Interviewer: An arginine sits just past a glycine-rich loop in our target, an acylphosphatase from unclassified Rickettsiales.

The target sequence is: MIRKRRNLKCTIFGKVQGVGFRAWVRKNAIKKNIYGWVMNNENGTVELEANGNDYELEGFLDDLKKGSFFSTVKKVEYKYIKFRKLDNFKIVTN

The starting nanobody is: QVQLVESGGGLVQPGGSLRLSCAASGFTFSKYAGYWVRQAPGKGPEWLSHMSHDGSETKYTDSVKGRFTISRDNAKNTLYLQMNSLKPDDTAVYYCVADGPGPSGKIYWGQGTQVTVSS

Predicted complex (target, then binder):
């Protein structure tokens, strides 16, 4: 069975910066064979793009909604976007 | 050069105490949240404790709550972990981690310090 890979774009709201959230996101992405990136936005949200199959992305999205122990996730806005290849999951900073 | 340098690890008997220090240099540590993370042989990393940049908020995982105390001295650019009532299960490499806010906020890791709790 050929598993189709898709791209997910998320914006995460809450207490999600300066709480180890980006590192936790990267750890979970790698564990689920998800490629992409995560970054802090100026407005206090966290933004990410993730590439994986439907099963992997569904589990990852569930993780994001729960958040890490030290974070508080109030909302995850997400949409599927056009496929593109992404590198090993990384934290992006200016 | 950015550095986080842990010290204070060592060999201690069960029930003993150790105090870990993490000296930060090369960046404005007072703007960064501080963490202690440990990694035992054959296990994944465990994020133990968090302290906000100004020291006003702290959190601990259940495995260390009541035994470990995180603190910081921003004038000295230093984060601390007081470890009491140590158990063999606390044996691990302990890492200091700094996590910054905003798009330019980096995540810095120290080299780690070994803590061994054994008779």
């Amino acid at each position: 069975m050929i598993r189709k890979r898709r791209n997910l774009k998320c914006t995460i709201f809450g207490k999600v910066q300066g709480v180890g959230f980006r590192a936790w996101v990267r750890k979970n992405a790698i564990k689920k064979n998800i490629y992409g990136w995560v970054m802090n936005n100026e407005n206090g949200t966290v933004e990410l793009e993730a590439n994986g199959n439907d099963y992997e992305l569904e589990g990852f999205l569930d993780d994001l909604k729960k958040g890490s122990f030290f974070s508080t996730v109030k909302k995850v806005e997400y949409k599927y976007i056009k496929f593109r290849k992404l590198d090993n999951f990384k934290i992006v900073t200016n | 050069q950015v550095q986080l340098v842990e010290s204070g690890g060592g060999l201690v008997q069960p029930g003993g105490s150790l105090r870990l220090s993490c000296a930060a240099s090369g960046f404005t540590f007072s703007k960064y949240a501080g963490y202690w993370v440990r990694q035992a042989p054959g296990k994944g990393p465990e994020w133990l404790s968090h302290m906000s940049h100004d020291g006003s908020e702290t959190k601990y995982t259940d495995s260390v709550k009541g035994r470990f105390t995180i603190s910081r001295d921003n004038a000295k650019n230093t984060l601390y972990l007081q470890m009491n009532s140590l158990k063999p299960d606390d044996t691990a490499v302990y890492y200091c981690v700094a996590d910054g806010p905003g798009p330019s906020g980096k995540i810095y890791w120290g080299q780690g310090t070994q803590v061994t709790v054994s008779s």

What surrounds that arginine?

Designer: Numbering sequentially along each chain, it is the target's Arg22, beside the Gln17 to Gly20 loop, with Phe69 and Phe70 nearby. Every structure and outcome here is computed, not measured. Each step edits the incumbent, the best design so far, and is compared with it.

Interviewer: Is p.His50Ile, in the binder's CDR2, worth making?

Designer: Not for binding; no change is expected, so the incumbent stays. Histidine rests against the target's Phe70, and isoleucine adds Val19. However, the binder's Tyr35 loses the target's Phe70, and its Ile107 loses the target's Ala23. The gains and losses may cancel.

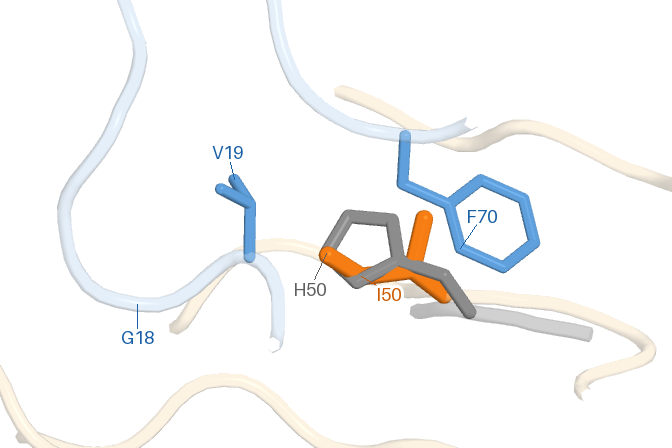
Here p.His50Ile appears near target Gly18, Val19 and Phe70, with the old side chain gray, the new orange and target residues blue. Dashes in these pictures mark polar contacts in a single prediction; some don't hold up in repeat predictions, and the text doesn't count them.

Interviewer: I can only afford variants that improve binding. Does combining p.Asp99Glu, p.Pro101Leu and p.Ile107Tyr in CDR3 qualify?

Designer: It qualifies; predicted binding rises, and this becomes the incumbent. Glu99 keeps aspartate's salt bridge to the target's Arg22 and its hydrogen bonds to the Val19 and Gly20 backbone. Leu101 lies against the target's Gln17, which proline only grazed. Tyr107 retains the target's Arg22 and Ala23, adds Gly20 and Ile91, and hydrogen-bonds to the Ala23 backbone. This step alone cannot apportion credit.

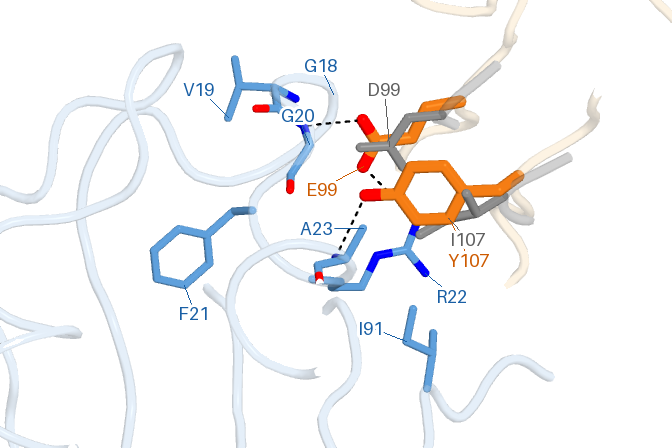
The edits p.Asp99Glu and p.Ile107Tyr are shown with target Gly18 through Ala23 and Ile91.

Interviewer: Does p.Gly105Ser, also in CDR3, impair binding?

Designer: Yes, severely in the prediction, so it is dropped. Serine keeps glycine's backbone hydrogen bond to the target's Arg22, but the binder's Gly100 loses its own, and its Pro103 leaves the target's Asn41. The loop may need a backbone shape that only glycine adopts easily.

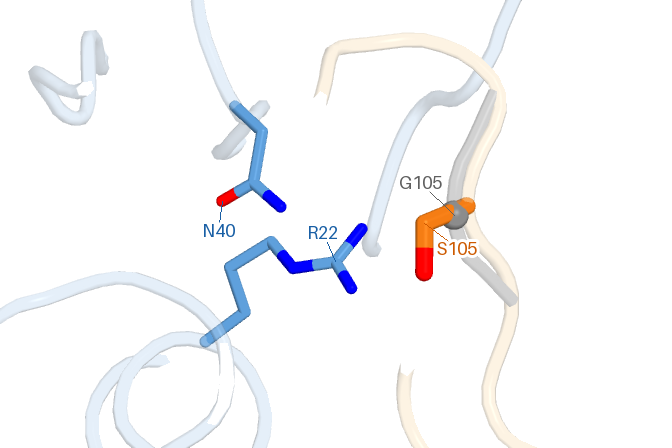
The edit p.Gly105Ser is shown with target Arg22 and Asn40.

Interviewer: Would you estimate that p.Pro103Tyr strengthens, weakens or preserves binding?

Designer: Weakens it greatly, by this estimate, and proline stays. Both residues touch the target's Asn41, Glu42 and Asn94, and tyrosine adds a hydrogen bond to Asn94. Yet the binder's Gly100 loses its bond to the target's Arg22. Perhaps the bulky ring strains CDR3.

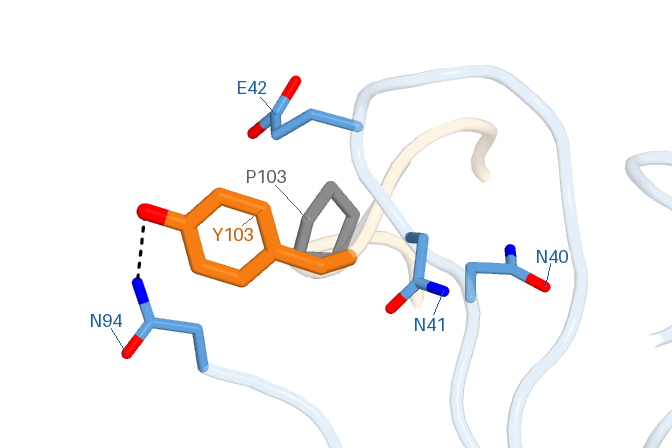
The edit p.Pro103Tyr is shown with target Asn40, Asn41, Glu42 and Asn94.

Interviewer: What about p.Pro103His? Worth it?

Designer: Probably not; binding is predicted to fall sharply, so the incumbent stands. Histidine keeps the target's Glu42 and Asn94 but loses Asn41. That modest change hardly explains the drop, though aromatic rings may fit poorly here.

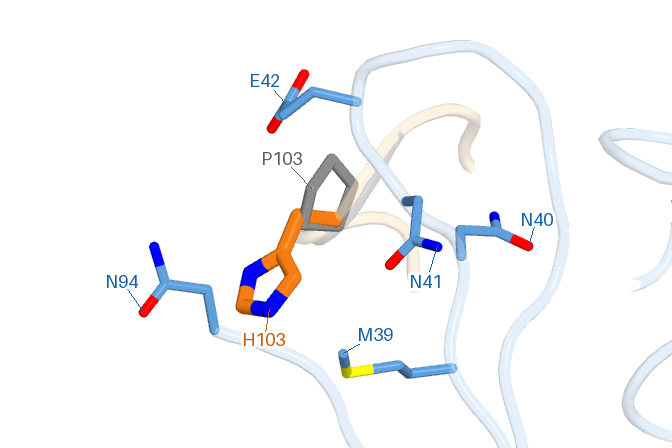
The edit p.Pro103His is shown with target Met39 through Glu42 and Asn94.

Interviewer: If I pay only for better binding, does p.Leu101Tyr qualify?

Designer: It does; modelled binding goes up, and Tyr101 joins the incumbent. Leucine touches only the target's Gln17, while tyrosine also covers Gly18. Glycine leaves its backbone exposed, which plausibly suits a flat ring.

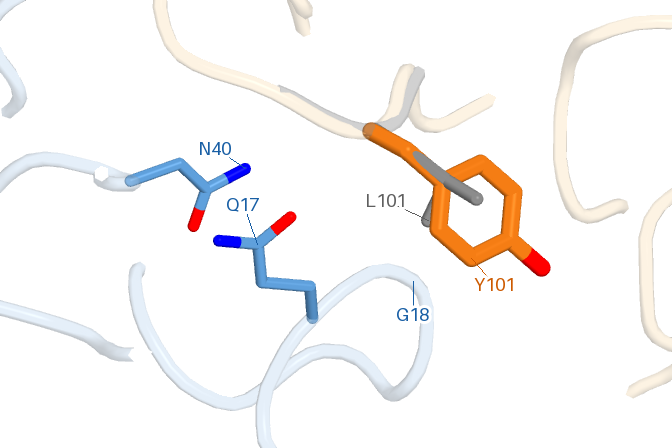
The edit p.Leu101Tyr is shown with target Gln17, Gly18 and Asn40.

Interviewer: Does the reversion p.Glu99Asp harm binding?

Designer: Yes, predicted binding is impaired, so glutamate stays. Aspartate still pairs with the target's Arg22 and bonds to the Val19 and Gly20 backbone, but misses the Gly18 hydrogen bond that glutamate makes in the incumbent. The binder's Tyr107 also loses the target's Gly20 and Arg22, and its bond to Ala23. Glutamate's extra methylene probably places the charge better.

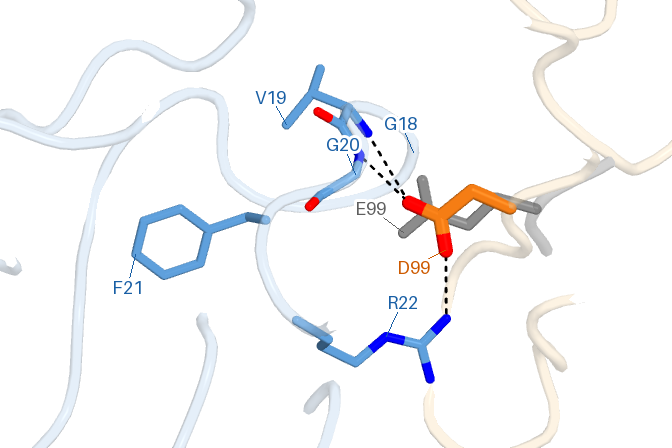
The edit p.Glu99Asp is shown with target Gly18 through Arg22.

Interviewer: What is your best estimate for p.Gly105Arg: stronger, weaker or unchanged?

Designer: Much weaker, by this estimate, so glycine remains. The backbone bond to the target's Arg22 survives, but the new side chain finds no partner. The binder's Pro103 and Lys106 lose the target's Asn41 and Thr93, respectively. Since small, neutral serine also fares badly, I suspect loop geometry more than charge.

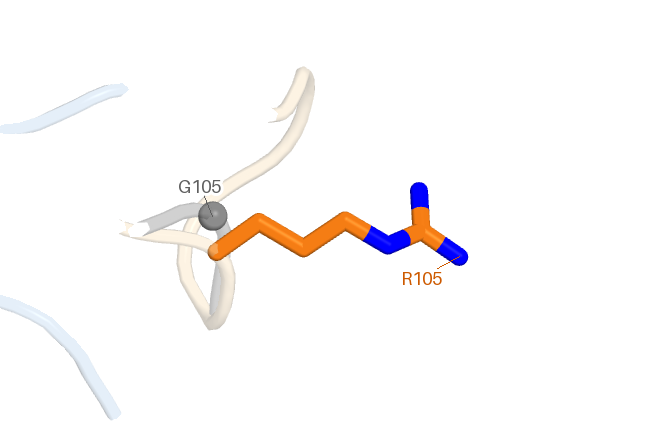
The edit p.Gly105Arg is shown, with no target residue close enough to draw.

Interviewer: Is the reversion p.Tyr107Ile worthwhile?

Designer: Not for binding; the prediction is about level, and the incumbent keeps tyrosine. Isoleucine only brushes the target's Arg22, Ala23 and Ile91, where tyrosine sits snugly, and the binder's Lys59 loses the target's Phe69. The binder's Gly100 gains a bond to the target's Asn40, but the contacts don't fully explain the tie. Tyrosine's broader reach seems dispensable here.

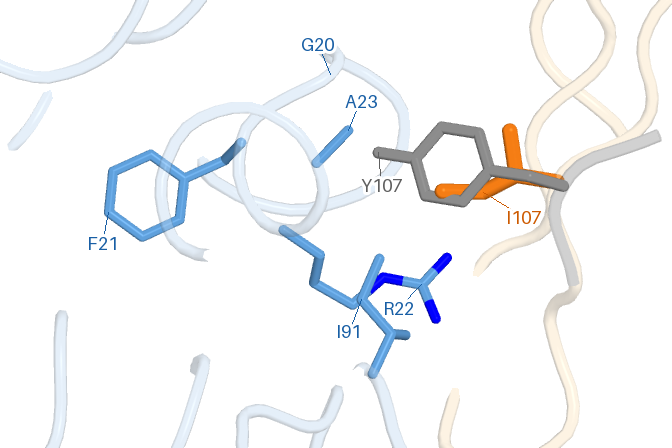
The edit p.Tyr107Ile is shown with target Gly20 through Ala23 and Ile91.

Interviewer: Does p.Glu99Lys earn a place in a budget reserved for improvements?

Designer: It doesn't; predicted binding drops steeply, and the edit is discarded. The variant has no reliably modelled position on the target, so I cannot describe its contacts. Lysine would bring positive charge toward the target's Arg22 and the loop's backbone NH groups, both natural partners for glutamate's carboxylate.

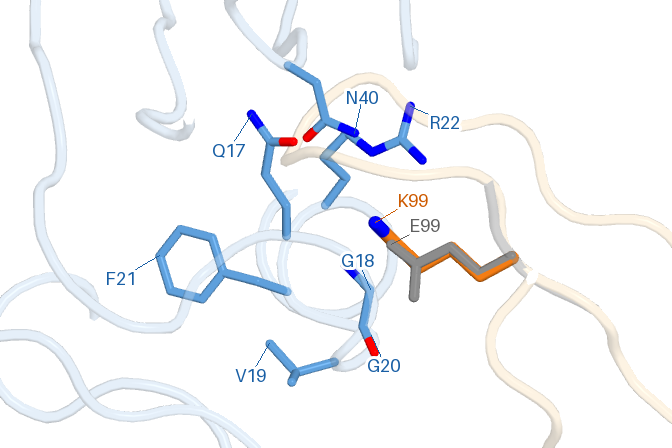
The edit p.Glu99Lys is laid onto the earlier design's pose, with target Gln17 through Arg22 and Asn40.

Interviewer: Does p.Glu99Ala impair binding?

Designer: Yes, heavily in the prediction, so glutamate stays. Again, the placement is too uncertain to interpret. Alanine brings no repelling charge, but cannot supply glutamate's salt bridge or side-chain hydrogen bonds. That suggests the acid itself matters.

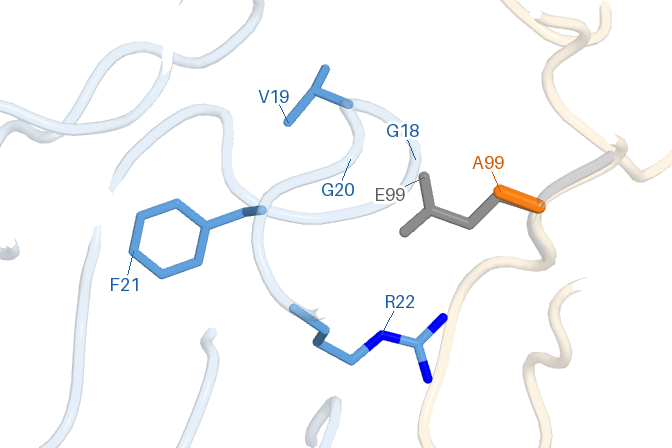
The edit p.Glu99Ala is laid onto the earlier design's pose, with target Gly18 through Arg22.

Interviewer: Does p.Tyr101Trp strengthen, weaken or preserve binding, as best you can tell?

Designer: Weakens it, by this estimate, and tyrosine is retained. Tryptophan keeps the target's Gln17 and adds a hydrogen bond to it, but no longer covers Gly18. As with leucine, missing that glycine may be the cost.

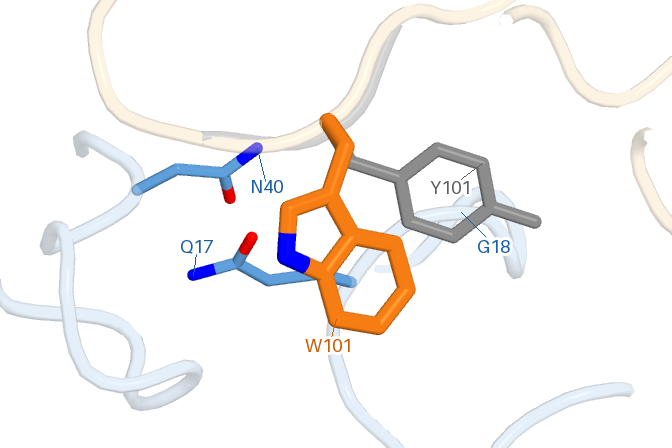
The edit p.Tyr101Trp is shown with target Gln17, Gly18 and Asn40.

Interviewer: I'm thinking about p.Tyr35Phe, in CDR1. Worth it?

Designer: Probably, yes. A gain in binding is predicted, and Phe35 enters the incumbent. The ring still meets the target's Val19, Gly20 and Phe70, and the binder's Trp47 picks up the target's Ala23. Tyrosine's hydrogen bonds to the target's Gly18 to Gly20 backbone disappear. The binder's Glu99 already engages that stretch, so the hydroxyl may cost more to bury than it returns.

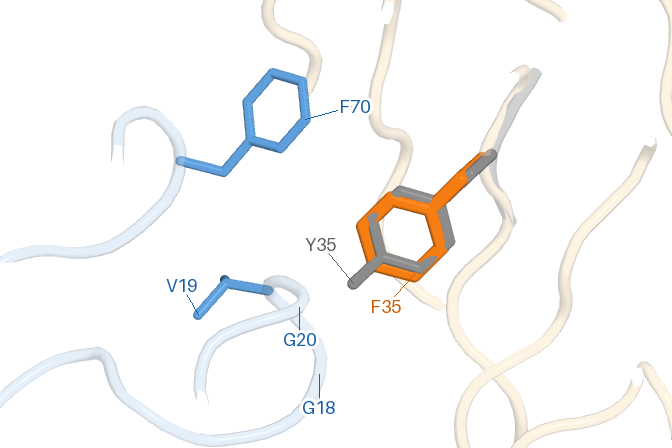
The edit p.Tyr35Phe is shown with target Gly18, Val19, Gly20 and Phe70.

Interviewer: Funding only gains in binding, should I include p.Ser104Trp, p.Gly105Phe and p.Tyr107Asn together?

Designer: No; computed binding falls a long way, and none is kept. Trp104 meets the target's Glu42, whereas serine skimmed Thr93 and Asn94. Phe105 lacks glycine's bond to the target's Arg22, Asn107 makes no lasting contact, and the binder's Glu99 loses its salt bridge. Replacing Gly105 is suspect given the earlier steps, but the edits aren't separated here.

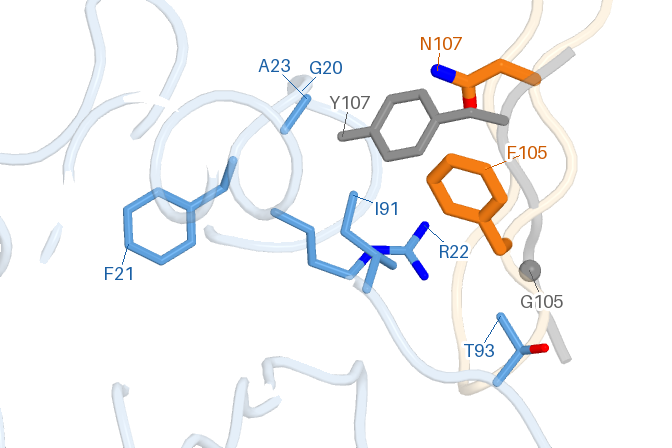
The edits p.Tyr107Asn and p.Gly105Phe are shown with target Gly20 through Ala23, Ile91 and Thr93.

Interviewer: Does the combination of p.Phe35Asp, p.Tyr101Asn and p.Tyr107Gly impair binding?

Designer: Yes, the predicted loss is large, and the incumbent holds. Asp35 gives up the target's Val19 and Phe70 and scarcely reaches Gly20. Asn101 stays against the target's Gln17 but trades ring contact with Gly18 for a hydrogen bond. Gly107 has no persistent contact. Removing these rings probably sacrifices too much buried surface, though no single edit can be blamed.

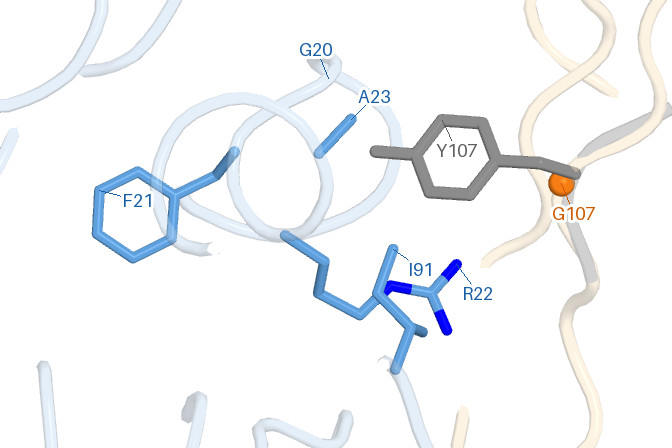
The edit p.Tyr107Gly is shown with target Gly20 through Ala23 and Ile91.

Interviewer: What is your estimate for p.Pro103Thr: strengthened, weakened or preserved binding?

Designer: Preserved, by this estimate, so the incumbent keeps proline. Threonine retains the target's Asn41, Glu42 and Asn94 and adds hydrogen bonding to Glu42, without a net gain. Set beside tyrosine and histidine, this suggests that compactness matters more than proline's rigidity.

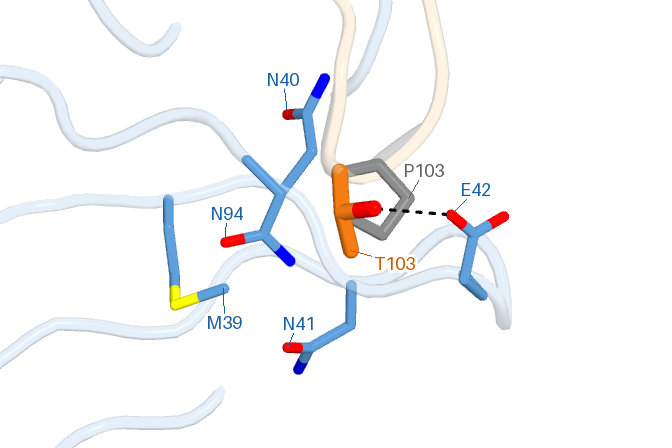
The edit p.Pro103Thr is shown with target Met39 through Glu42 and Asn94.

Interviewer: Which design is best overall?

Designer: The one carrying p.Tyr35Phe, p.Asp99Glu, p.Pro101Tyr and p.Ile107Tyr. It is predicted to bind far better than the start, with a confidently modelled interface.

Its sequence is: QVQLVESGGGLVQPGGSLRLSCAASGFTFSKYAGFWVRQAPGKGPEWLSHMSHDGSETKYTDSVKGRFTISRDNAKNTLYLQMNSLKPDDTAVYYCVAEGYGPSGKYYWGQGTQVTVSS

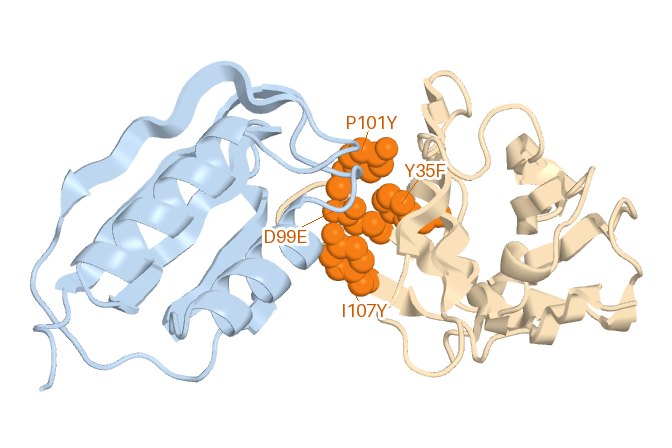
The whole final complex shows the target pale blue, the binder pale orange and side chains differing from the start as orange spheres.

Interviewer: So what does this target want from a binder?

Designer: The predictions favor an acid at binder position 99, preferably glutamate, pairing with the target's Arg22 and the backbone from Gly18 to Gly20. Around it, they favor phenylalanine at 35 against the target's Val19 and Phe70, and tyrosine at 101 over its Gln17 and Gly18. Binder position 107 accepts tyrosine or isoleucine, and 50 accepts histidine or isoleucine. The binder's Glu57 pairs with the target's Lys15, and its Lys59 meets the target's Phe69 and Phe70, though neither binder position is varied.

In CDR3, the predictions favor keeping glycine at 105 and a compact proline or threonine at 103. They argue against losing the acid at 99, putting aromatic rings at 103, stripping the rings at 35, 101 and 107 together, or assuming that an extra hydrogen bond means a better design.